The binder covered a largely helical surface of a bacterial DUF433 domain-containing protein, where leucine and methionine side chains lay among a histidine and several charged and polar residues. All structures and binding effects described here were computed, not measured.

Target sequence: MSTATEHLYIVKDERILGGEPIIKGTRTPVRAVVELWRMGVAAEEITNHLPHLTQAQVFDALSYYSDHQAEINYYIERNRIPEELIDARVREK

Starting nanobody: QLQLVESGGGLVQAGGSMRLSCAASRNADFHSMGWHRQAPGKQRELVAKIAGTDPKYADSVKGRFTISRDNTKNTVYLQMNSLKVEDTAVYYCAAFSSRLLNAYWGQGTQVTVSS

Predicted starting complex, target first:
Amino acid sequence: MSTATEHLYIVKDERILGGEPIIKGTRTPVRAVVELWRMGVAAEEITNHLPHLTQAQVFDALSYYSDHQAEINYYIERNRIPEELIDARVREK
Amino acid sequence: QLQLVESGGGLVQAGGSMRLSCAASRNADFHSMGWHRQAPGKQRELVAKIAGTDPKYADSVKGRFTISRDNTKNTVYLQMNSLKVEDTAVYYCAAFSSRLLNAYWGQGTQVTVSS
Repeated sequence: MSTATEHLYIVKDERILGGEPIIKGTRTPVRAVVELWRMGVAAEEITNHLPHLTQAQVFDALSYYSDHQAEINYYIERNRIPEELIDARVREK
Repeated sequence: QLQLVESGGGLVQAGGSMRLSCAASRNADFHSMGWHRQAPGKQRELVAKIAGTDPKYADSVKGRFTISRDNTKNTVYLQMNSLKVEDTAVYYCAAFSSRLLNAYWGQGTQVTVSS
């Protein structure tokens, strides 16, 4: 079951990435769009890196981030857990 | 741990050339790799990126810088020619894996162009 947000294309679904904000109809988290944007990829060019997304979805993800910076920053930082802190048996996946 | 490690920076005279390298510590099937730079007191800016075989450049470096990539080594290069004092910055390697949905950044290498 997905849960809608106030952003048209952004939903949360407990079955996908533990309920992390994702783009509706995909498994792409908002944090991936934000990380590309932080790397200096222009918002209108993010679809070159994530070609399954539309420009509307990309801009909506960035808008969601603007409204929910602390939430998205949390997921970005958790995703960056140093590999030396991750169990070696898991790192090979 | 996946790390991007830059090398090749240093001091060079204006008009000179320098080659930067950035190697990933392991294979991650990067969709794109690139270089950014940050001069003191300025925002970080894209210098060059390459997705597949398609390079893109900032206007300020077109015709002077060339990005290239060696996928078998997970390495990206930046050849910098006709260097100017305004090219002085810390240069950061960046890579994105569409499969892993993750961005990776290097720690940066200083490039200083003296007049």

Residues are numbered sequentially along each chain, not by an antibody scheme. Each mutant was built on, and compared with, the best design so far, called the incumbent.

## Mutant 1: His31Ser

His31, in the binder's first complementarity-determining region (CDR1), packed against target His49. Introduced into the starting design, His31Ser produced a gain in predicted binding. The serine formed a hydrogen bond to the same histidine, suggesting that a small hydroxyl group suited it better than a second imidazole ring. This mutant became the incumbent.

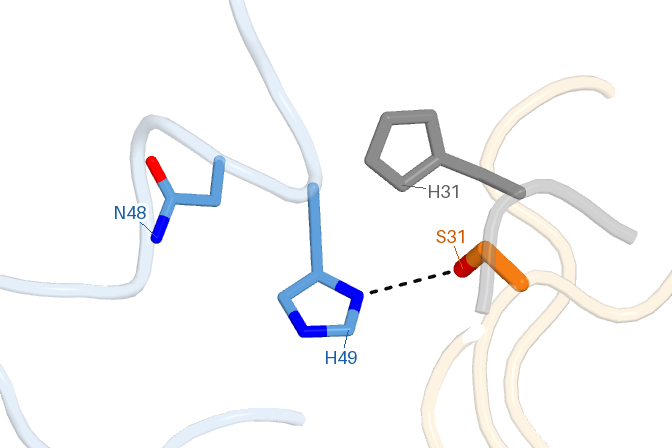
His31Ser is shown beside target Asn48 and His49, with the old side chain gray, the new one orange and target residues blue. Here and below, any dashes link polar atoms that lie close in one sampled model; only those that persist from model to model count as bonds in the text.

## Mutant 2: Ala94Met and Arg99Glu

In CDR3, Ala94 only grazed target Met39, and Arg99 had no consistent partner. The computed effect of Ala94Met with Arg99Glu was unfavorable. The complex could not be modelled reliably, so crowding by the methionine and the reversal of charge both remained possible causes.

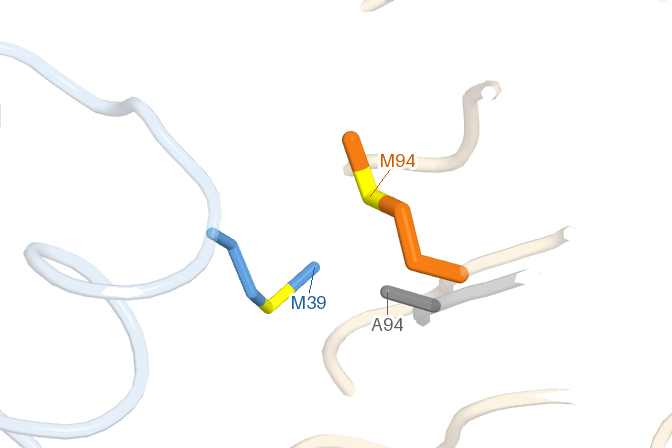
Ala94Met is shown beside target Met39.

## Mutant 3: Ala28Phe and Leu100Phe

Ala28 in CDR1 made no lasting contact, whereas Leu100 in CDR3 rested against target Ile86 and Val90. Introducing Ala28Phe and Leu100Phe decreased the predicted affinity. Neither ring engaged the target, the binder shifted, and its Arg26 lost a salt bridge to target Glu83. The lost leucine packing was a plausible cause, although the mutations were not tested separately.

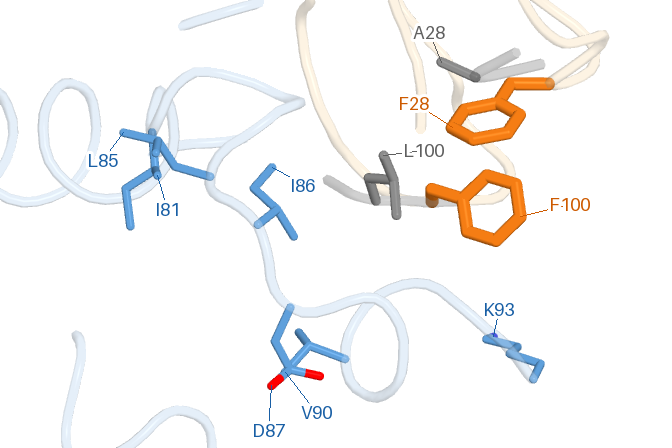
Leu100Phe and Ala28Phe are shown with target residues including Ile86 and Val90.

## Mutant 4: Arg99Tyr

Arg99Tyr replaced the CDR3 arginine that lacked a stable target contact. The mutant showed a loss in predicted affinity relative to the incumbent. Tyrosine found no partner either, but the binder moved and its Arg26 separated from target Glu83. Any influence of position 99 was probably indirect, perhaps through loop shape or charge.

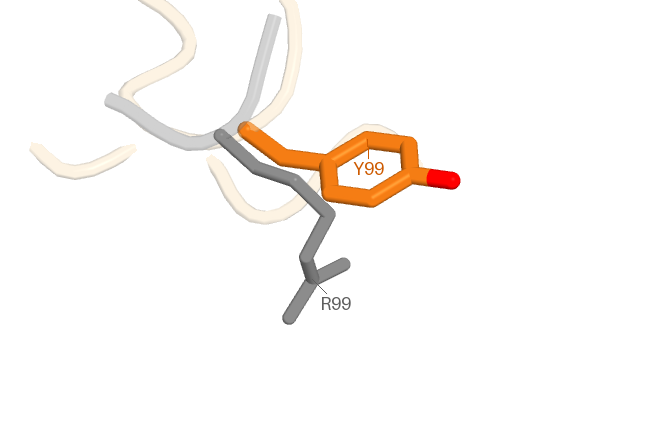
Arg99Tyr is shown with the old binder superimposed on the new pose and no target residue close enough to draw.

## Mutant 5: Asn27Thr

Asn27 in CDR1 had no regular partner on the target. With Asn27Thr present, the binder's modelled hold stayed about the same. Threonine was likewise unengaged; elsewhere, Ser31 gained packing against target His49 and Arg26 lost its salt bridge. The mutation was not retained.

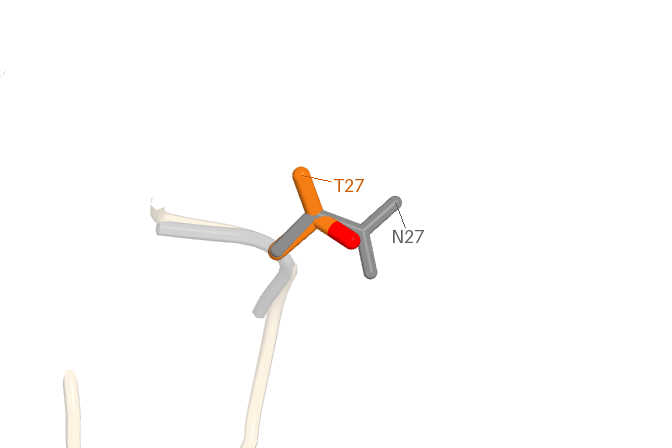
Asn27Thr is shown with the old binder overlaid on the new pose and no target residue nearby.

## Mutant 6: Leu100Val

Leu100Val shortened the side chain that lay against target Ile86 and Val90. Introduced into the incumbent, it produced a loss in predicted binding. Valine made no persistent contact, the binder shifted, and its Arg26 salt bridge disappeared. Since phenylalanine had also missed this patch, the fit in this pose seemed to depend on leucine's reach and shape as well as its hydrophobicity.

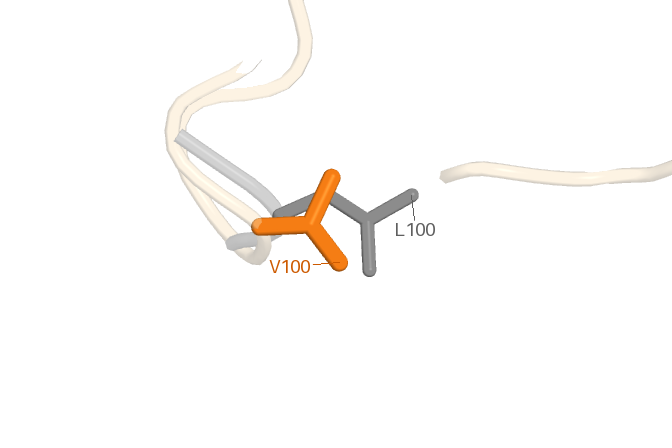
Leu100Val is shown with the old binder overlaid on the new pose and no target residue within drawing distance.

## Mutant 7: Arg26Asp and Asn27Gln

Binder Arg26 paired with target Glu83, while neighboring Asn27 had no partner. The predicted effect of Arg26Asp with Asn27Gln was essentially neutral, and the incumbent stayed. Neither new residue held a target contact. In the shifted pose, Ser31 packed against target His49 and Leu101 left target Pro29. The salt bridge thus appeared dispensable, so its loss alone was unlikely to explain the earlier declines.

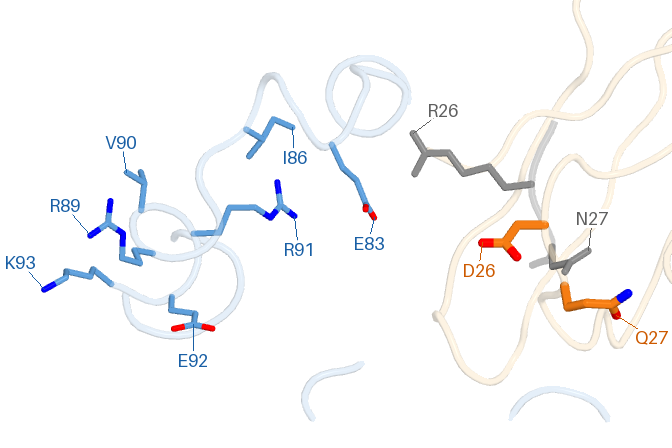
Arg26Asp and Asn27Gln are shown with target residues including Glu83, Ile86 and Arg89.

## Mutant 8: Ala103Arg

Ala103 in CDR3 sat against target Glu35. Introducing Ala103Arg greatly decreased the predicted affinity, and no dependable binding arrangement emerged. Arginine can pair with glutamate, but only if there is room for its long side chain. The likely lesson was that space mattered more here than complementary charge.

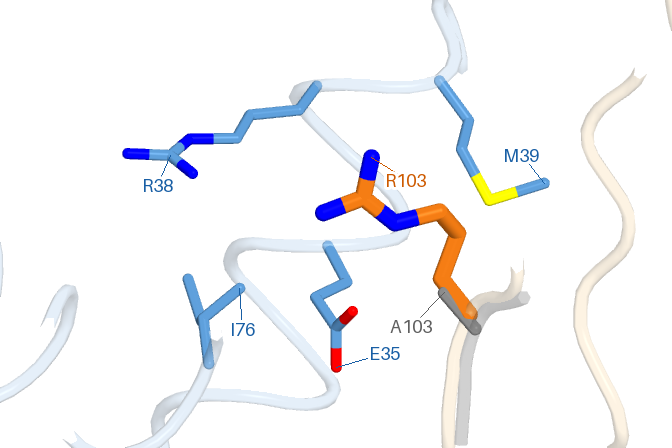
Ala103Arg is superimposed on the earlier pose beside target Glu35, Arg38, Met39 and Ile76.

## Mutant 9: Ser32Leu and Asn102Arg

In the incumbent, Ser32 of CDR1 just brushed target His49, and Asn102 of CDR3 hydrogen-bonded to target Arg31 and Asn79. After Ser32Leu and Asn102Arg, the binder showed a large gain in predicted affinity.

Leu32 packed against target Met39 and His49, while Arg102 lay against target Asn79 and hydrogen-bonded to its backbone. The binder shifted, gaining a hydrogen bond from Lys49 to the backbone of target Gly40, and giving up its Arg26 salt bridge and the Leu101 contact with target Pro29. Added hydrophobic burial and arginine's longer reach may both have contributed. Both mutations were carried forward.

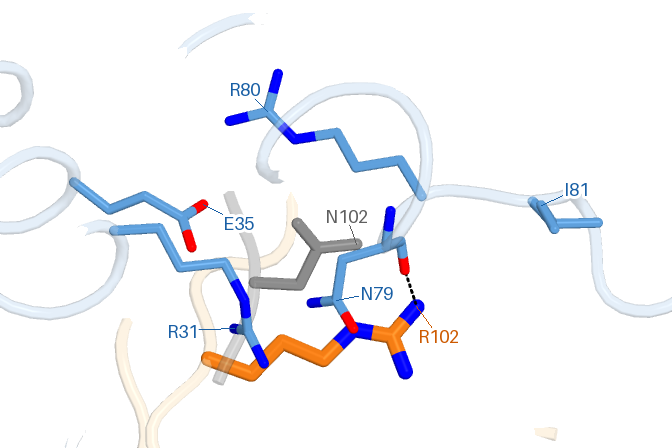
Asn102Arg is shown with target Arg31, Glu35, Asn79, Arg80 and Ile81.

## Mutant 10: Leu32Val and Arg102Lys

Binder Leu32 touched target Met39 and His49, and Arg102 engaged target Asn79. With Leu32Val and Arg102Lys present, the modelled hold was roughly unchanged. Valine reached only the histidine, whereas lysine kept the backbone hydrogen bond and added packing against target Arg80. Binder Ala103 gained a backbone hydrogen bond to target Glu35 as Lys49 lost its bond to target Gly40. These small exchanges may have balanced, and the incumbent remained.

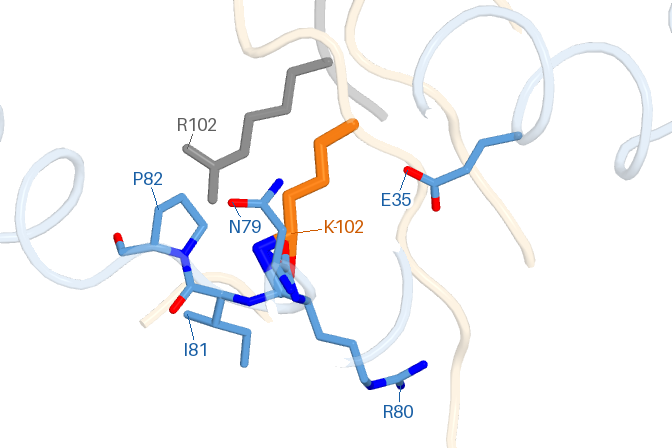
Arg102Lys is shown with target residues including Glu35, Asn79 and Arg80.

## Mutant 11: Asp29Ile and Pro55Ala

Neither Asp29 in CDR1 nor Pro55 in CDR2 consistently touched the target. Introduced into the incumbent, Asp29Ile and Pro55Ala produced no appreciable change in predicted binding. Although binder Ala103 gained its backbone bond to target Glu35, the new side chains stayed out of the interface, which probably explained the tolerance. Neither was kept.

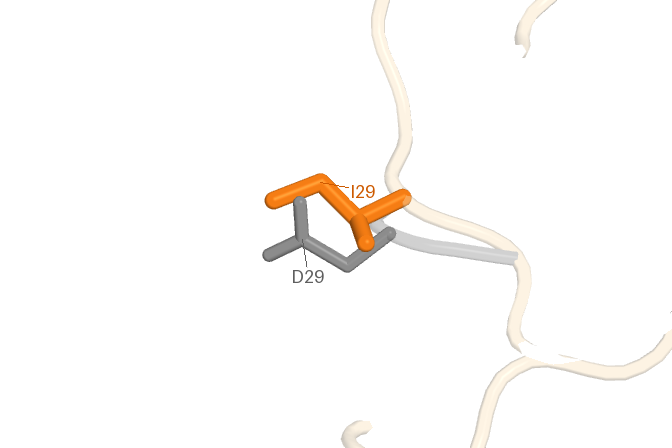
Asp29Ile is shown with no target residue near enough to draw.

## Mutant 12: Leu32Phe and Lys49Met

Binder Leu32 lay against target Met39 and His49, while Lys49 in CDR2 touched target Gly40 and hydrogen-bonded to its backbone. The computed effect of Leu32Phe with Lys49Met was unfavorable. Phenylalanine extended the packing to target Leu36 and Val41; methionine still touched the glycine but could not donate the hydrogen bond. Broader contact evidently did not ensure a better fit, though either the ring's bulk or the loss of lysine could have been responsible.

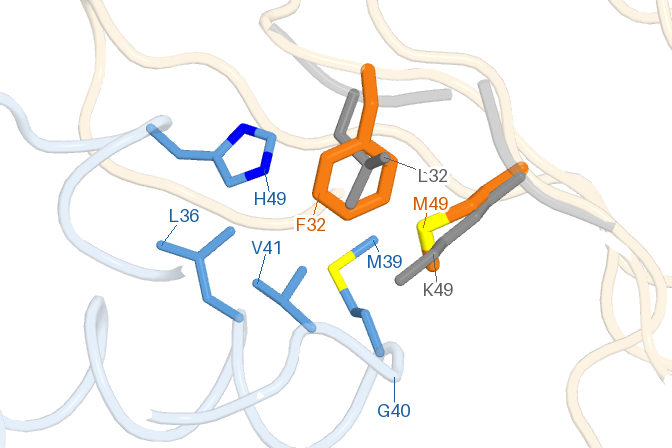
Leu32Phe and Lys49Met are shown near target Met39, Gly40 and His49, with the old binder overlaid on the new pose.

## Mutant 13: Phe96Leu and Ser98Asp

Phe96 in CDR3 nestled among target Ala32, Leu36, Met39 and Leu50, and binder Ser98 hydrogen-bonded to the backbone of target His49. Introducing Phe96Leu and Ser98Asp sharply decreased the predicted affinity, and the binder could not be placed with confidence. Leucine may have underfilled the hydrophobic patch, aspartate may have brought an unsatisfied charge near the backbone, or both.

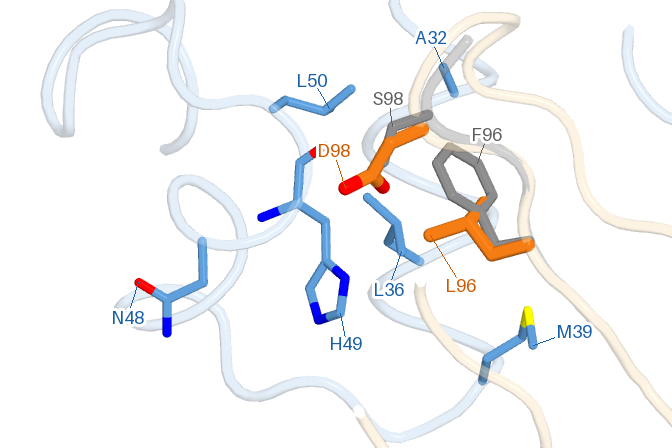
Phe96Leu and Ser98Asp are superimposed on the earlier pose near target Ala32, Leu36, Met39, His49 and Leu50.

## Mutant 14: Ser31Gly and Leu32Tyr

Binder Ser31 hydrogen-bonded to target His49, and Leu32 packed against that histidine and target Met39. After Ser31Gly and Leu32Tyr, the binder showed a large loss in predicted affinity. Glycine scarcely reached the histidine. Tyrosine contacted target Met39, Val41 and His49 and bonded to the methionine's backbone. Other contacts appeared, but binder Phe96 lost its packing against target Leu50, as did Lys49 against target Gly40. The missing serine hydroxyl, or a bulky ring displacing its neighbors, could have outweighed the additions.

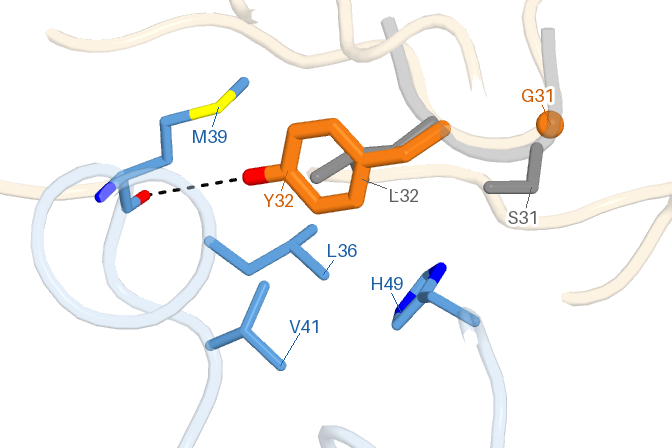
Leu32Tyr and Ser31Gly are shown with target Leu36, Met39, Val41 and His49.

## Mutant 15: Arg102Leu

Binder Arg102 both packed against target Asn79 and hydrogen-bonded to its backbone. With Arg102Leu present, the modelled hold loosened. Leucine preserved the packing but lost the bond. Together with the tolerance of lysine, this single mutation suggested that the site preferred a long, positively charged hydrogen-bond donor.

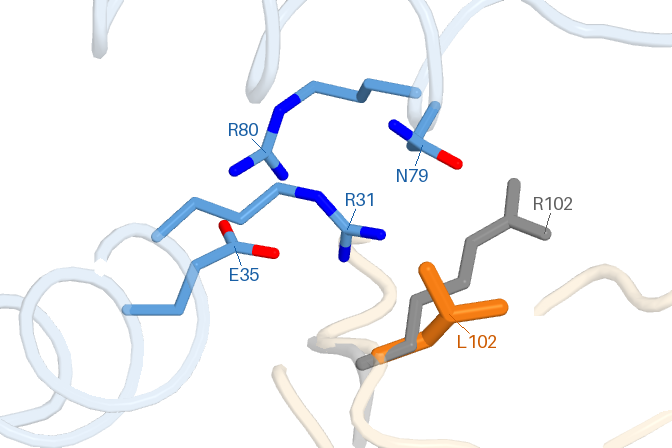
Arg102Leu is shown with target Arg31, Glu35, Asn79 and Arg80.

## Mutant 16: Ser98Arg and Leu100Glu

Binder Ser98 bonded to the backbone of target His49, while Leu100 no longer had a stable partner in this incumbent. Introduced together, Ser98Arg and Leu100Glu produced a gain in predicted binding. Arg98 packed against the histidine in place of the hydrogen bond, and Glu100 remained unengaged. Binder Ala103 gained a backbone bond to target Glu35, and framework Trp105 met target Arg80. The new packing may have helped, but neither mutation could be credited alone. Both were retained.

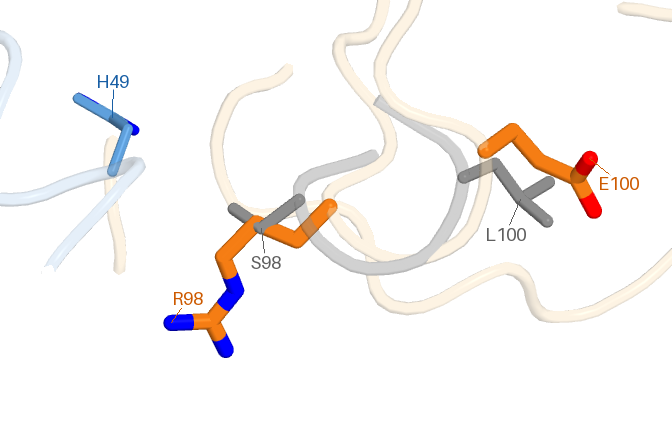
Ser98Arg and Leu100Glu are shown with target His49.

## What the target favored

The best design, mutant 16, combined His31Ser, Ser32Leu, Ser98Arg, Leu100Glu and Asn102Arg. It was predicted to bind far better than the starting nanobody, with a confidently modelled interface.

Final sequence: QLQLVESGGGLVQAGGSMRLSCAASRNADFSLMGWHRQAPGKQRELVAKIAGTDPKYADSVKGRFTISRDNTKNTVYLQMNSLKVEDTAVYYCAAFSRRELRAYWGQGTQVTVSS

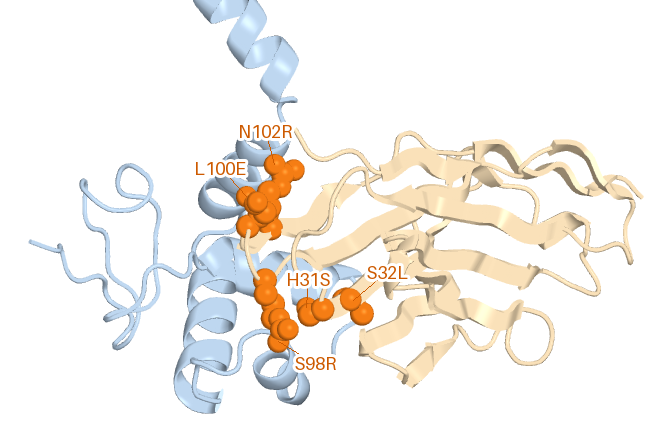
The final complex is shown with the target pale blue, the binder pale orange and side chains that differ from the start as orange spheres.

The predictions favored a binder with aromatic Phe96 on the hydrophobic patch of target Ala32, Leu36, Met39 and Leu50. Around target His49, they favored a small hydrogen-bonding residue at binder position 31, an aliphatic leucine or valine at 32, and arginine at 98, at least alongside Glu100. Binder position 102 suited arginine or lysine reaching the backbone of target Asn79, and position 103 suited a small residue against target Glu35. Binder positions 26, 27, 29 and 55 tolerated the changes tried, while leucine at 100 seemed to matter only while it touched the target.

The predictions argued against arginine at binder position 103, leucine at 102 and tyrosine at 99. On the less certain evidence of paired mutations, they also discouraged aromatic rings at 32, aspartate at 98, and removal of the binder's Ser31, Lys49 or Phe96.